Redesigning an antibody against a DUF1499 protein

The surface this antibody covered was a patch of neighboring loops, edged by strands and helices, on a DUF1499 domain-containing protein from Bacillota. It offered exposed backbone for hydrogen bonding, a few hydrophobic side chains and charges of both signs. All structures and effects on binding described here were computed, and none was tested in an experiment.

Target sequence: MSKYNFKVNITPNKAFSLVKNSQSADLVHEEFFELENGVCTGTLVYEKYYMRTSNRAALVVIIDNIKGYTDVRAIATGSSEGWLFKFDWGAADNFAASIEKILKEYII

Starting antibody variable domains: VH: QVQLVQSGAEVKKPGASVKVSCKASGYNFTFHYMHWVRQAPGQGLEWMGYINADTGKTKYHQNFKDRVTMTRDTSISTAYMELSRLRSDDTAVYYCARLPPEFPGLSGFAYWGQGTTVTVSS VL: DIVMSQSPSSLSASVGDRVTITCKSSQSIYYIFRGKNALAWYQQKPGKSPKLLIYWADKLESGVPDRFSGSGSGTDFTLTISSLQPEDFATYYCQQYLLLYTFGQGTKLEIK

This is the structural model for those sequences.
Amino acid sequence: MSKYNFKVNITPNKAFSLVKNSQSADLVHEEFFELENGVCTGTLVYEKYYMRTSNRAALVVIIDNIKGYTDVRAIATGSSEGWLFKFDWGAADNFAASIEKILKEYII
Amino acid sequence: QVQLVQSGAEVKKPGASVKVSCKASGYNFTFHYMHWVRQAPGQGLEWMGYINADTGKTKYHQNFKDRVTMTRDTSISTAYMELSRLRSDDTAVYYCARLPPEFPGLSGFAYWGQGTTVTVSS
Amino acid sequence: DIVMSQSPSSLSASVGDRVTITCKSSQSIYYIFRGKNALAWYQQKPGKSPKLLIYWADKLESGVPDRFSGSGSGTDFTLTISSLQPEDFATYYCQQYLLLYTFGQGTKLEIK
Repeated sequence: MSKYNFKVNITPNKAFSLVKNSQSADLVHEEFFELENGVCTGTLVYEKYYMRTSNRAALVVIIDNIKGYTDVRAIATGSSEGWLFKFDWGAADNFAASIEKILKEYII
Repeated sequence: QVQLVQSGAEVKKPGASVKVSCKASGYNFTFHYMHWVRQAPGQGLEWMGYINADTGKTKYHQNFKDRVTMTRDTSISTAYMELSRLRSDDTAVYYCARLPPEFPGLSGFAYWGQGTTVTVSS
Repeated sequence: DIVMSQSPSSLSASVGDRVTITCKSSQSIYYIFRGKNALAWYQQKPGKSPKLLIYWADKLESGVPDRFSGSGSGTDFTLTISSLQPEDFATYYCQQYLLLYTFGQGTKLEIK
């Protein structure tokens, strides 16, 4: 499991939109809830299949300002279905790290 | 560096509408909500509502819900507050305000416009 | 709405005095996910916009002199000026930001 956790100086709405517009993996789930006072939470779930190694990775991106600041959590995990292949945790790490790259200029 | 510059004073008759502008600079306009707060002469502060500058979605205080419209034009980094069916008790200074960047959901208002005086008189 | 009640409505004091202003909310404004009370204090001088002094009940905004401090919990909050300066004569407002936004009616601080 690979995890990246960081703060950004933009709203969760904006961070959510930037990730959606820039991440090219298959989007399999999205949700966004806005509460009072601009408090909101959003979740994006991506999936990527690595045909060569028969690996399947999922990336969960959670963006909320429940604590008052915009917090971004990118969590990648997956499995291998091939008998001769182990799961490539380097690829999972790159998958999660891509979220940090997308939001790089807003990190505080 | 963050600046909120509002349009000039307005004098209106009862029943008219007023539209106040707030031009933002020193930050990326679509990254933050814009709030509107008013202050009648000799009185306290009254929160009116906010707009999400990115999506255009609004939340209005119940007292203004049927008379206020908040909009924005992202191409010129400008928010607008329009109040219709004006009454004499709408005479006030109207402010735009923004939260600090560290706390975009829950905090006090760190940045304020200079205020726009709206006078409603017959 | 959460009602914010300030006292006193006005106050006369001299330079160098310790001044306290109180603010009471109609219900708790404690935000459990932050572990803090969602309360701000503002200073406003005639003809000027409000200036944020304190947020999260006791956190000093950048550039605000440390003679200003905030305290309190639950529903009862206090702004303290430890040694009053000539530039501190103004109106002070508390404000909750837990459920939308409401301001206290203000406390006018005047020179004696």

Numbering runs sequentially along each chain, without an antibody numbering scheme. Antibody residues are labeled heavy-chain or light-chain.

At the start, the first two heavy-chain binding loops, CDR-H1 and CDR-H2, covered the target around I10, T11 and K14, while CDR-H3 lay against target V39, G68 and Y69. In the light chain, CDR-L1 met target I66 and K67, and CDR-L3 surrounded target N37 with hydrogen bonds.

Variant 1. Introducing heavy-chain L106N + light-chain L98T brought a decline in predicted binding. The heavy-chain leucine had rested against target N37 and V39, and the light-chain leucine had hydrogen-bonded to N37 through its backbone. The variant could not be placed reliably on the target, so its contacts were unknown. A polar asparagine may have been a poor partner for the hydrophobic valine, but either change could have been responsible. The starting design stayed.

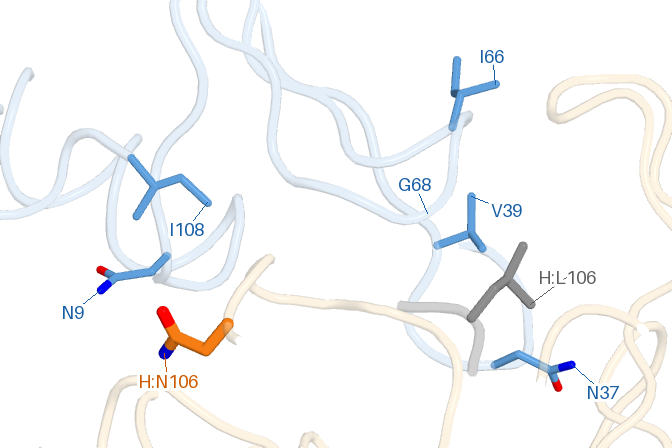
Heavy-chain L106N is laid onto the earlier design's pose, with the old side chain in gray, the new one in orange and target residues, including N37 and V39, in blue. Each close-up shows one of several predicted models, with close polar atoms joined by dashes; the description keeps to bonds found in a majority of the models.

Variant 2. With heavy-chain F103Y + light-chain L99H installed, the antibody was predicted to be a superior binder. The tyrosine kept phenylalanine's contact with target G68 and also reached Y69. The histidine hydrogen-bonded to target E36, which leucine had only grazed, and light-chain L100 settled against the same glutamate. Either change could have supplied the gain, and both were carried forward.

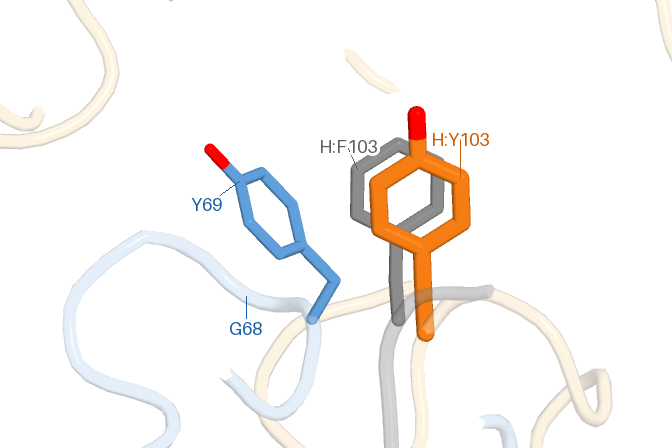
Heavy-chain F103Y is shown with target G68 and Y69.

Variant 3. Set against the best design so far, heavy-chain P104T was predicted to bind far more tightly. In that design, this CDR-H3 proline had lain against target I10 and T11. Threonine kept those contacts and added hydrogen bonds from its side chain to target N65 and T70, and from its backbone to N65 and the backbone of G68. Proline has neither a hydroxyl nor a backbone NH, so threonine probably satisfied polar groups that proline could not. The change was kept, although heavy-chain Y33 lost a hydrogen bond to target E34.

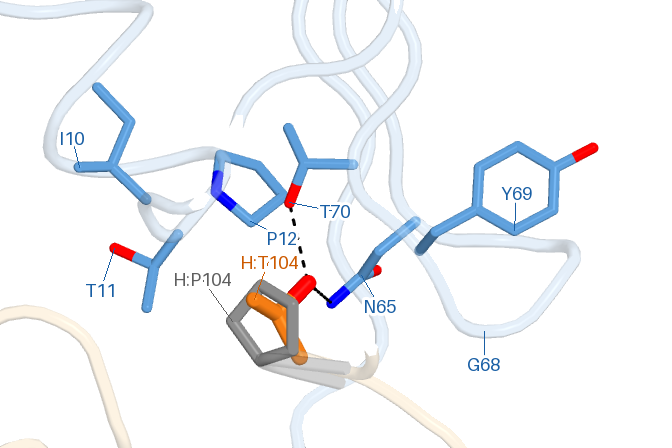
Heavy-chain P104T is shown with target I10, T11, N65, G68 and T70.

Variant 4. Introducing light-chain F33I + H99L gave no clear shift in predicted binding. Isoleucine leaned on target I66 as phenylalanine had, suggesting that the ring was dispensable. Leucine gave up histidine's hydrogen bond to target E36, and light-chain L100 also lost touch with that residue. Heavy-chain K59 formed a salt bridge to it instead, perhaps in compensation. The best design so far was unchanged.

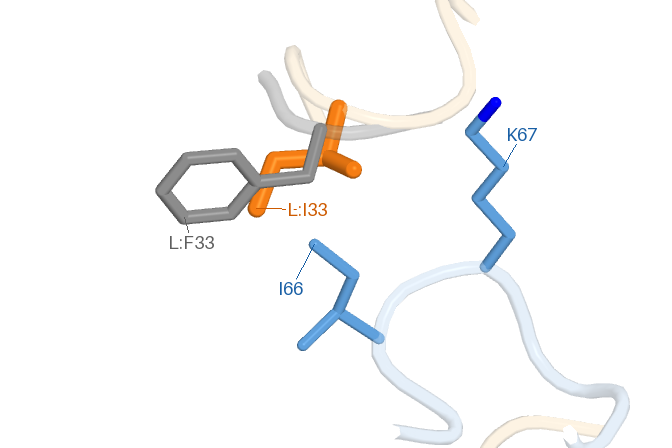
Light-chain F33I is shown beside target I66 and K67.

Variant 5. With heavy-chain F31Y + Y50R in place, the antibody was modeled as an inferior binder. The new tyrosine kept phenylalanine's contacts with target N9, I10 and Y106 and added K14. The arginine stayed against target N37 but traded a hydrogen bond to the G38 backbone for bonds to the backbones of L35 and E36. Among other shifts, heavy-chain T104 lost its side-chain bond to target N65, a disturbance that may have outweighed the new contacts. Both changes were dropped.

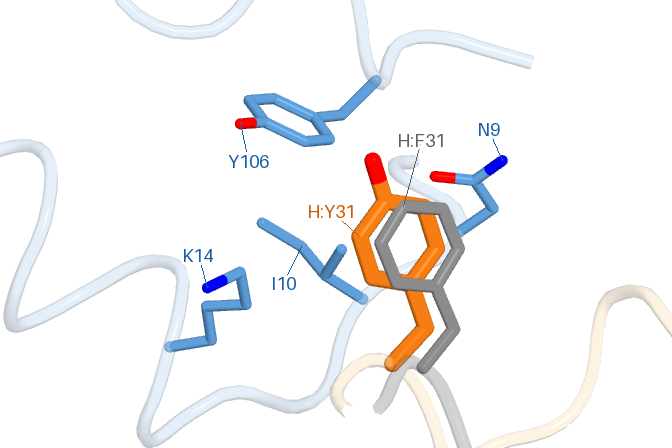
Heavy-chain F31Y is shown with target N9, I10, K14 and Y106.

Variant 6. Compared with the best design so far, heavy-chain S107N + light-chain F33I + H99L + L100G was predicted to bind more tightly. Light-chain I33 lay against target I66, and L99 touched target E36 without histidine's hydrogen bond. Light-chain G100 gave up leucine's contact with E36 but kept the backbone bond to target N37. Heavy-chain position 107 made no lasting contact before or after. Salt bridges appeared from heavy-chain K59 to target E36 and from heavy-chain E102 to target K7. Since F33I + H99L had been neutral, the gain probably required at least one of the other two changes, perhaps to let the loops settle differently. All four were carried forward.

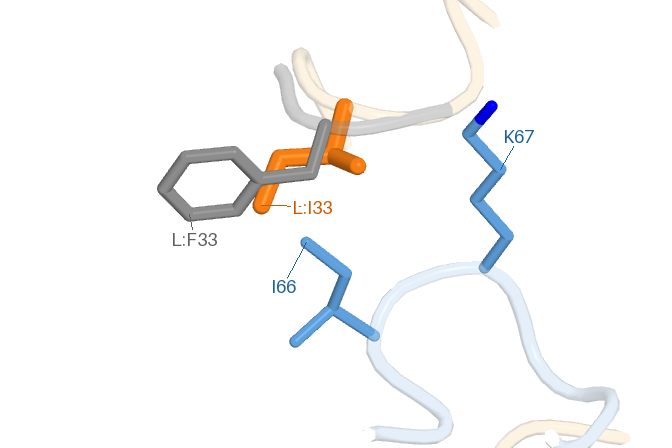
Light-chain F33I is shown in this variant with target I66 and K67.

Variant 7. Introducing heavy-chain D54Q + E102Y produced a steep decline in predicted binding. The aspartate had formed a salt bridge with target K14, and the glutamate another with K7. Glutamine still touched K14 and bonded to its backbone, and tyrosine kept glutamate's contact with target I108, but neither carried a charge. Losing both salt bridges was the likely cause, though their shares could not be separated. Neither change was kept.

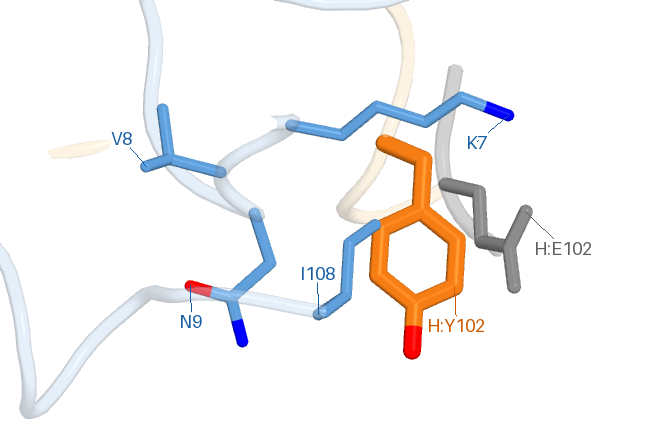
Heavy-chain E102Y is shown with target K7, V8, N9 and I108.

Variant 8. With heavy-chain Y103F + T104V + light-chain G100L + Y101R installed, the antibody was predicted to be a far poorer binder. Valine resembles threonine in shape but lacks the hydroxyl, and it kept the backbone bonds while losing the side-chain bonds to target N65 and T70. Arginine only brushed target N37, which light-chain Y101 had both pressed against and hydrogen-bonded. The phenylalanine still met target G68 and the leucine's backbone still bonded to N37, making valine and arginine the likelier causes. The variant was set aside.

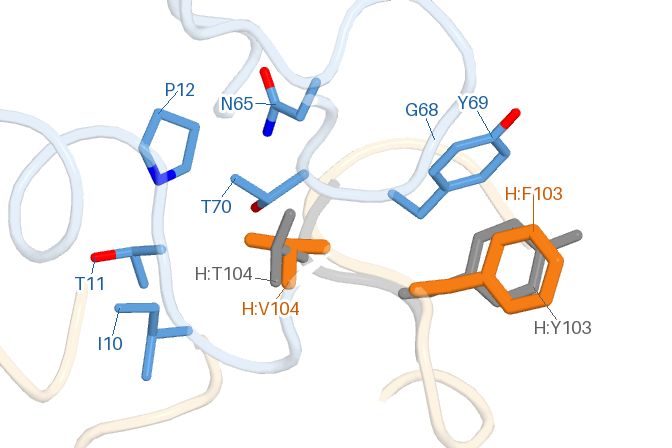
Heavy-chain Y103F + T104V is shown with target T11, N65, G68, Y69 and T70.

Variant 9. Next to the best design so far, heavy-chain T104A + light-chain G100L was expected to bind far more weakly. The model gave no dependable arrangement of the complex, so no new contacts could explain the result. Alanine could not have made threonine's side-chain bonds to target N65 and T70, but replacing the glycine beside target N37 may also have mattered. Both changes were discarded.

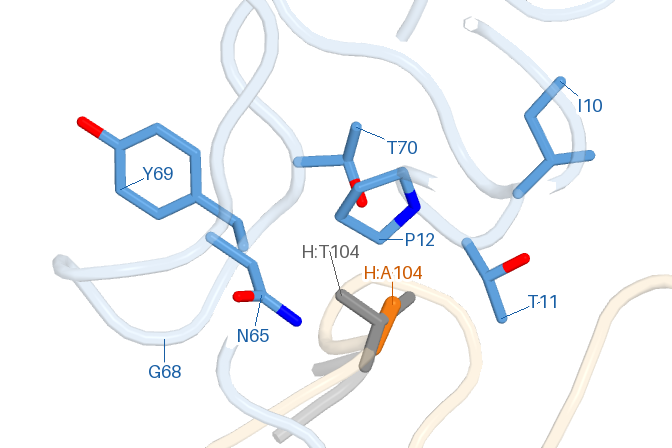
Heavy-chain T104A is shown with target T11, N65, G68 and T70.

Variant 10. Introducing light-chain R34W + L98S + L99W + Y101H led to a large drop in predicted binding. Tryptophan at position 34 stayed against target K67 but lost arginine's hydrogen bond to its backbone. Histidine at 101 lost tyrosine's bond to the target N37 backbone and scarcely reached that residue. Positions 98 and 99 kept much the same contacts, with target N37 and E36 respectively. The missing hydrogen bonds offered a plausible explanation, though no change was isolated. None was kept.

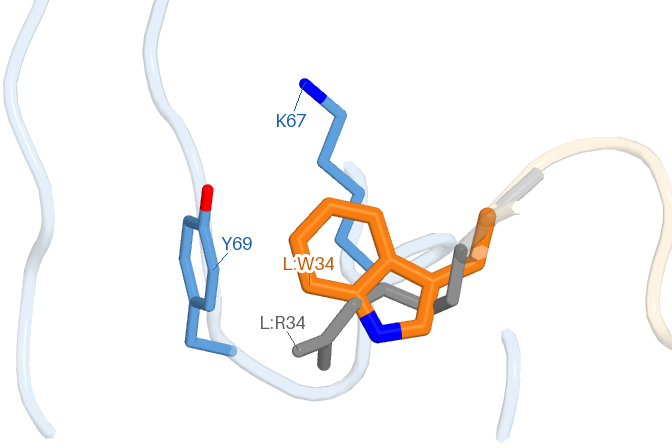
Light-chain R34W is shown beside target K67 and Y69.

Variant 11. With light-chain Y97V + L99I in place, the antibody was computed to be a much weaker binder. Valine preserved the backbone bond to target N37, while isoleucine lost leucine's contact with E36 and only skimmed N37. The salt bridge from heavy-chain E102 to target K7 also disappeared, as did the backbone bond from heavy-chain L106 to N37. Both new side chains branch close to the backbone and may have reshaped CDR-L3, unsettling the adjacent CDR-H3. The pair was dropped.

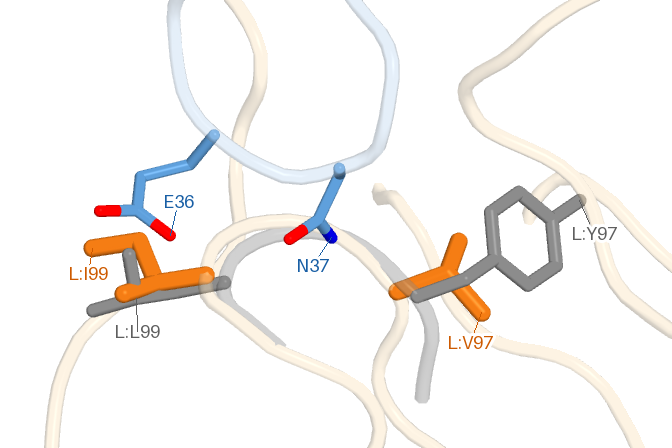
Light-chain Y97V + L99I is shown with target E36 and N37.

Variant 12. Against the best design so far, heavy-chain T104L was predicted to bind far more weakly. Leucine touched target I10 as well as T11 and retained the backbone bond to G68, but lost every hydrogen bond to N65 and T70. Made alone, this change suggested that hydrophobic bulk could not replace threonine's small, polar fit. Threonine stayed.

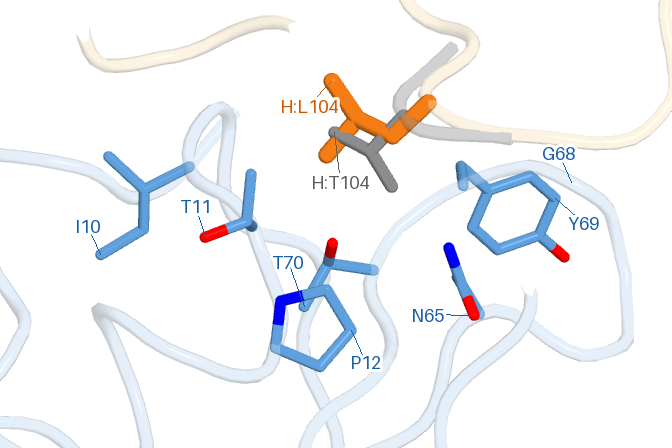
Heavy-chain T104L is shown with target I10, T11, N65, G68 and T70.

Variant 13. Introducing heavy-chain L106Y caused a sharp fall in predicted binding. Leucine had rested on target V39 while its backbone bonded to that of N37. Tyrosine touched both residues but lost the hydrogen bond, possibly because its larger ring displaced the loop. Leucine was retained.

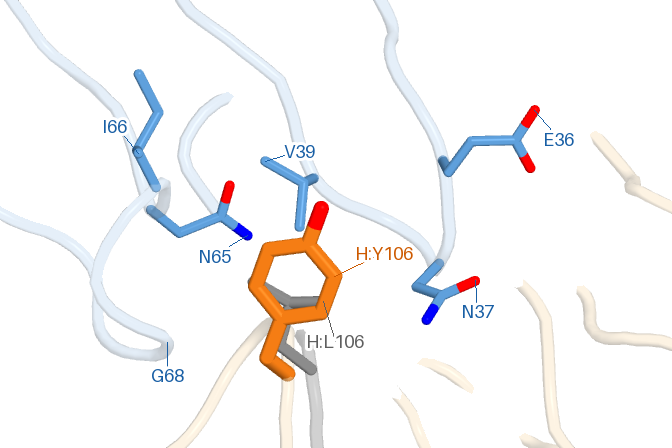
Heavy-chain L106Y is shown with target residues including N37, V39 and I66.

Variant 14. With heavy-chain T104A + light-chain I33F installed, the antibody was modeled as a far inferior binder. Alanine kept the contact with target T11 and its own backbone bond to N65, but lost the side-chain bonds to N65 and T70 and the backbone bond to G68. Phenylalanine met target I66 just as isoleucine had, so the missing threonine was the likelier cause. Neither change was adopted.

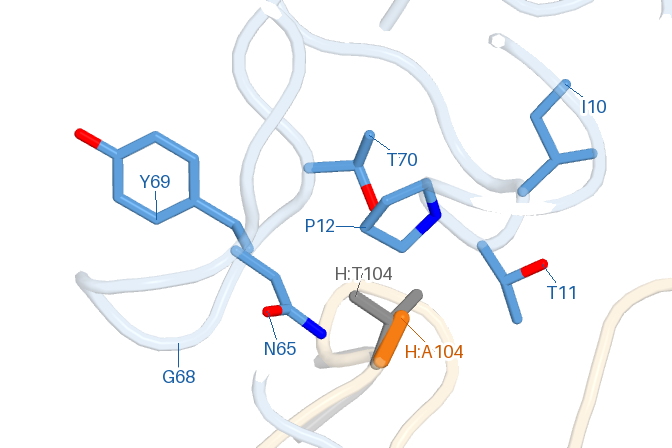
Heavy-chain T104A is shown in this variant with target T11, N65, G68 and T70.

The best design overall was variant 6, which had a confidently modeled interface and was predicted to bind far better than the start. It carried heavy-chain F103Y + P104T + S107N and light-chain F33I + L100G, with light-chain position 99 back at its original leucine.

Final sequence: VH: QVQLVQSGAEVKKPGASVKVSCKASGYNFTFHYMHWVRQAPGQGLEWMGYINADTGKTKYHQNFKDRVTMTRDTSISTAYMELSRLRSDDTAVYYCARLPPEYTGLNGFAYWGQGTTVTVSS VL: DIVMSQSPSSLSASVGDRVTITCKSSQSIYYIIRGKNALAWYQQKPGKSPKLLIYWADKLESGVPDRFSGSGSGTDFTLTISSLQPEDFATYYCQQYLLGYTFGQGTKLEIK

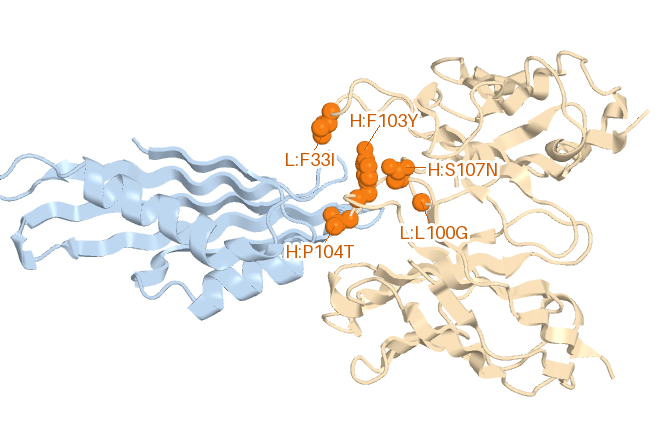
The whole final complex is shown with the target in pale blue, the antibody in pale orange and the side chains that differ from the start as orange spheres.

For this target, the predictions most clearly favored threonine at heavy-chain position 104, hydrogen-bonding to target N65, G68 and T70. Nearby, they favored leucine at heavy-chain 106, a medium-sized hydrophobic side chain against target V39. Evidence from combined changes, and so less certain, supported acidic residues at heavy-chain 54 and 102 facing target K14 and K7, along with light-chain R34 and Y101 bonding to the target backbone at K67 and N37. Light-chain position 33 appeared to accept either isoleucine or phenylalanine against target I66.

The predictions argued against nonpolar side chains at heavy-chain 104, a bulky ring at heavy-chain 106, removing both of those acidic charges, and pairing valine and isoleucine at light-chain 97 and 99. Extra bulk did not pay when it came at the cost of a well-placed hydrogen bond or salt bridge.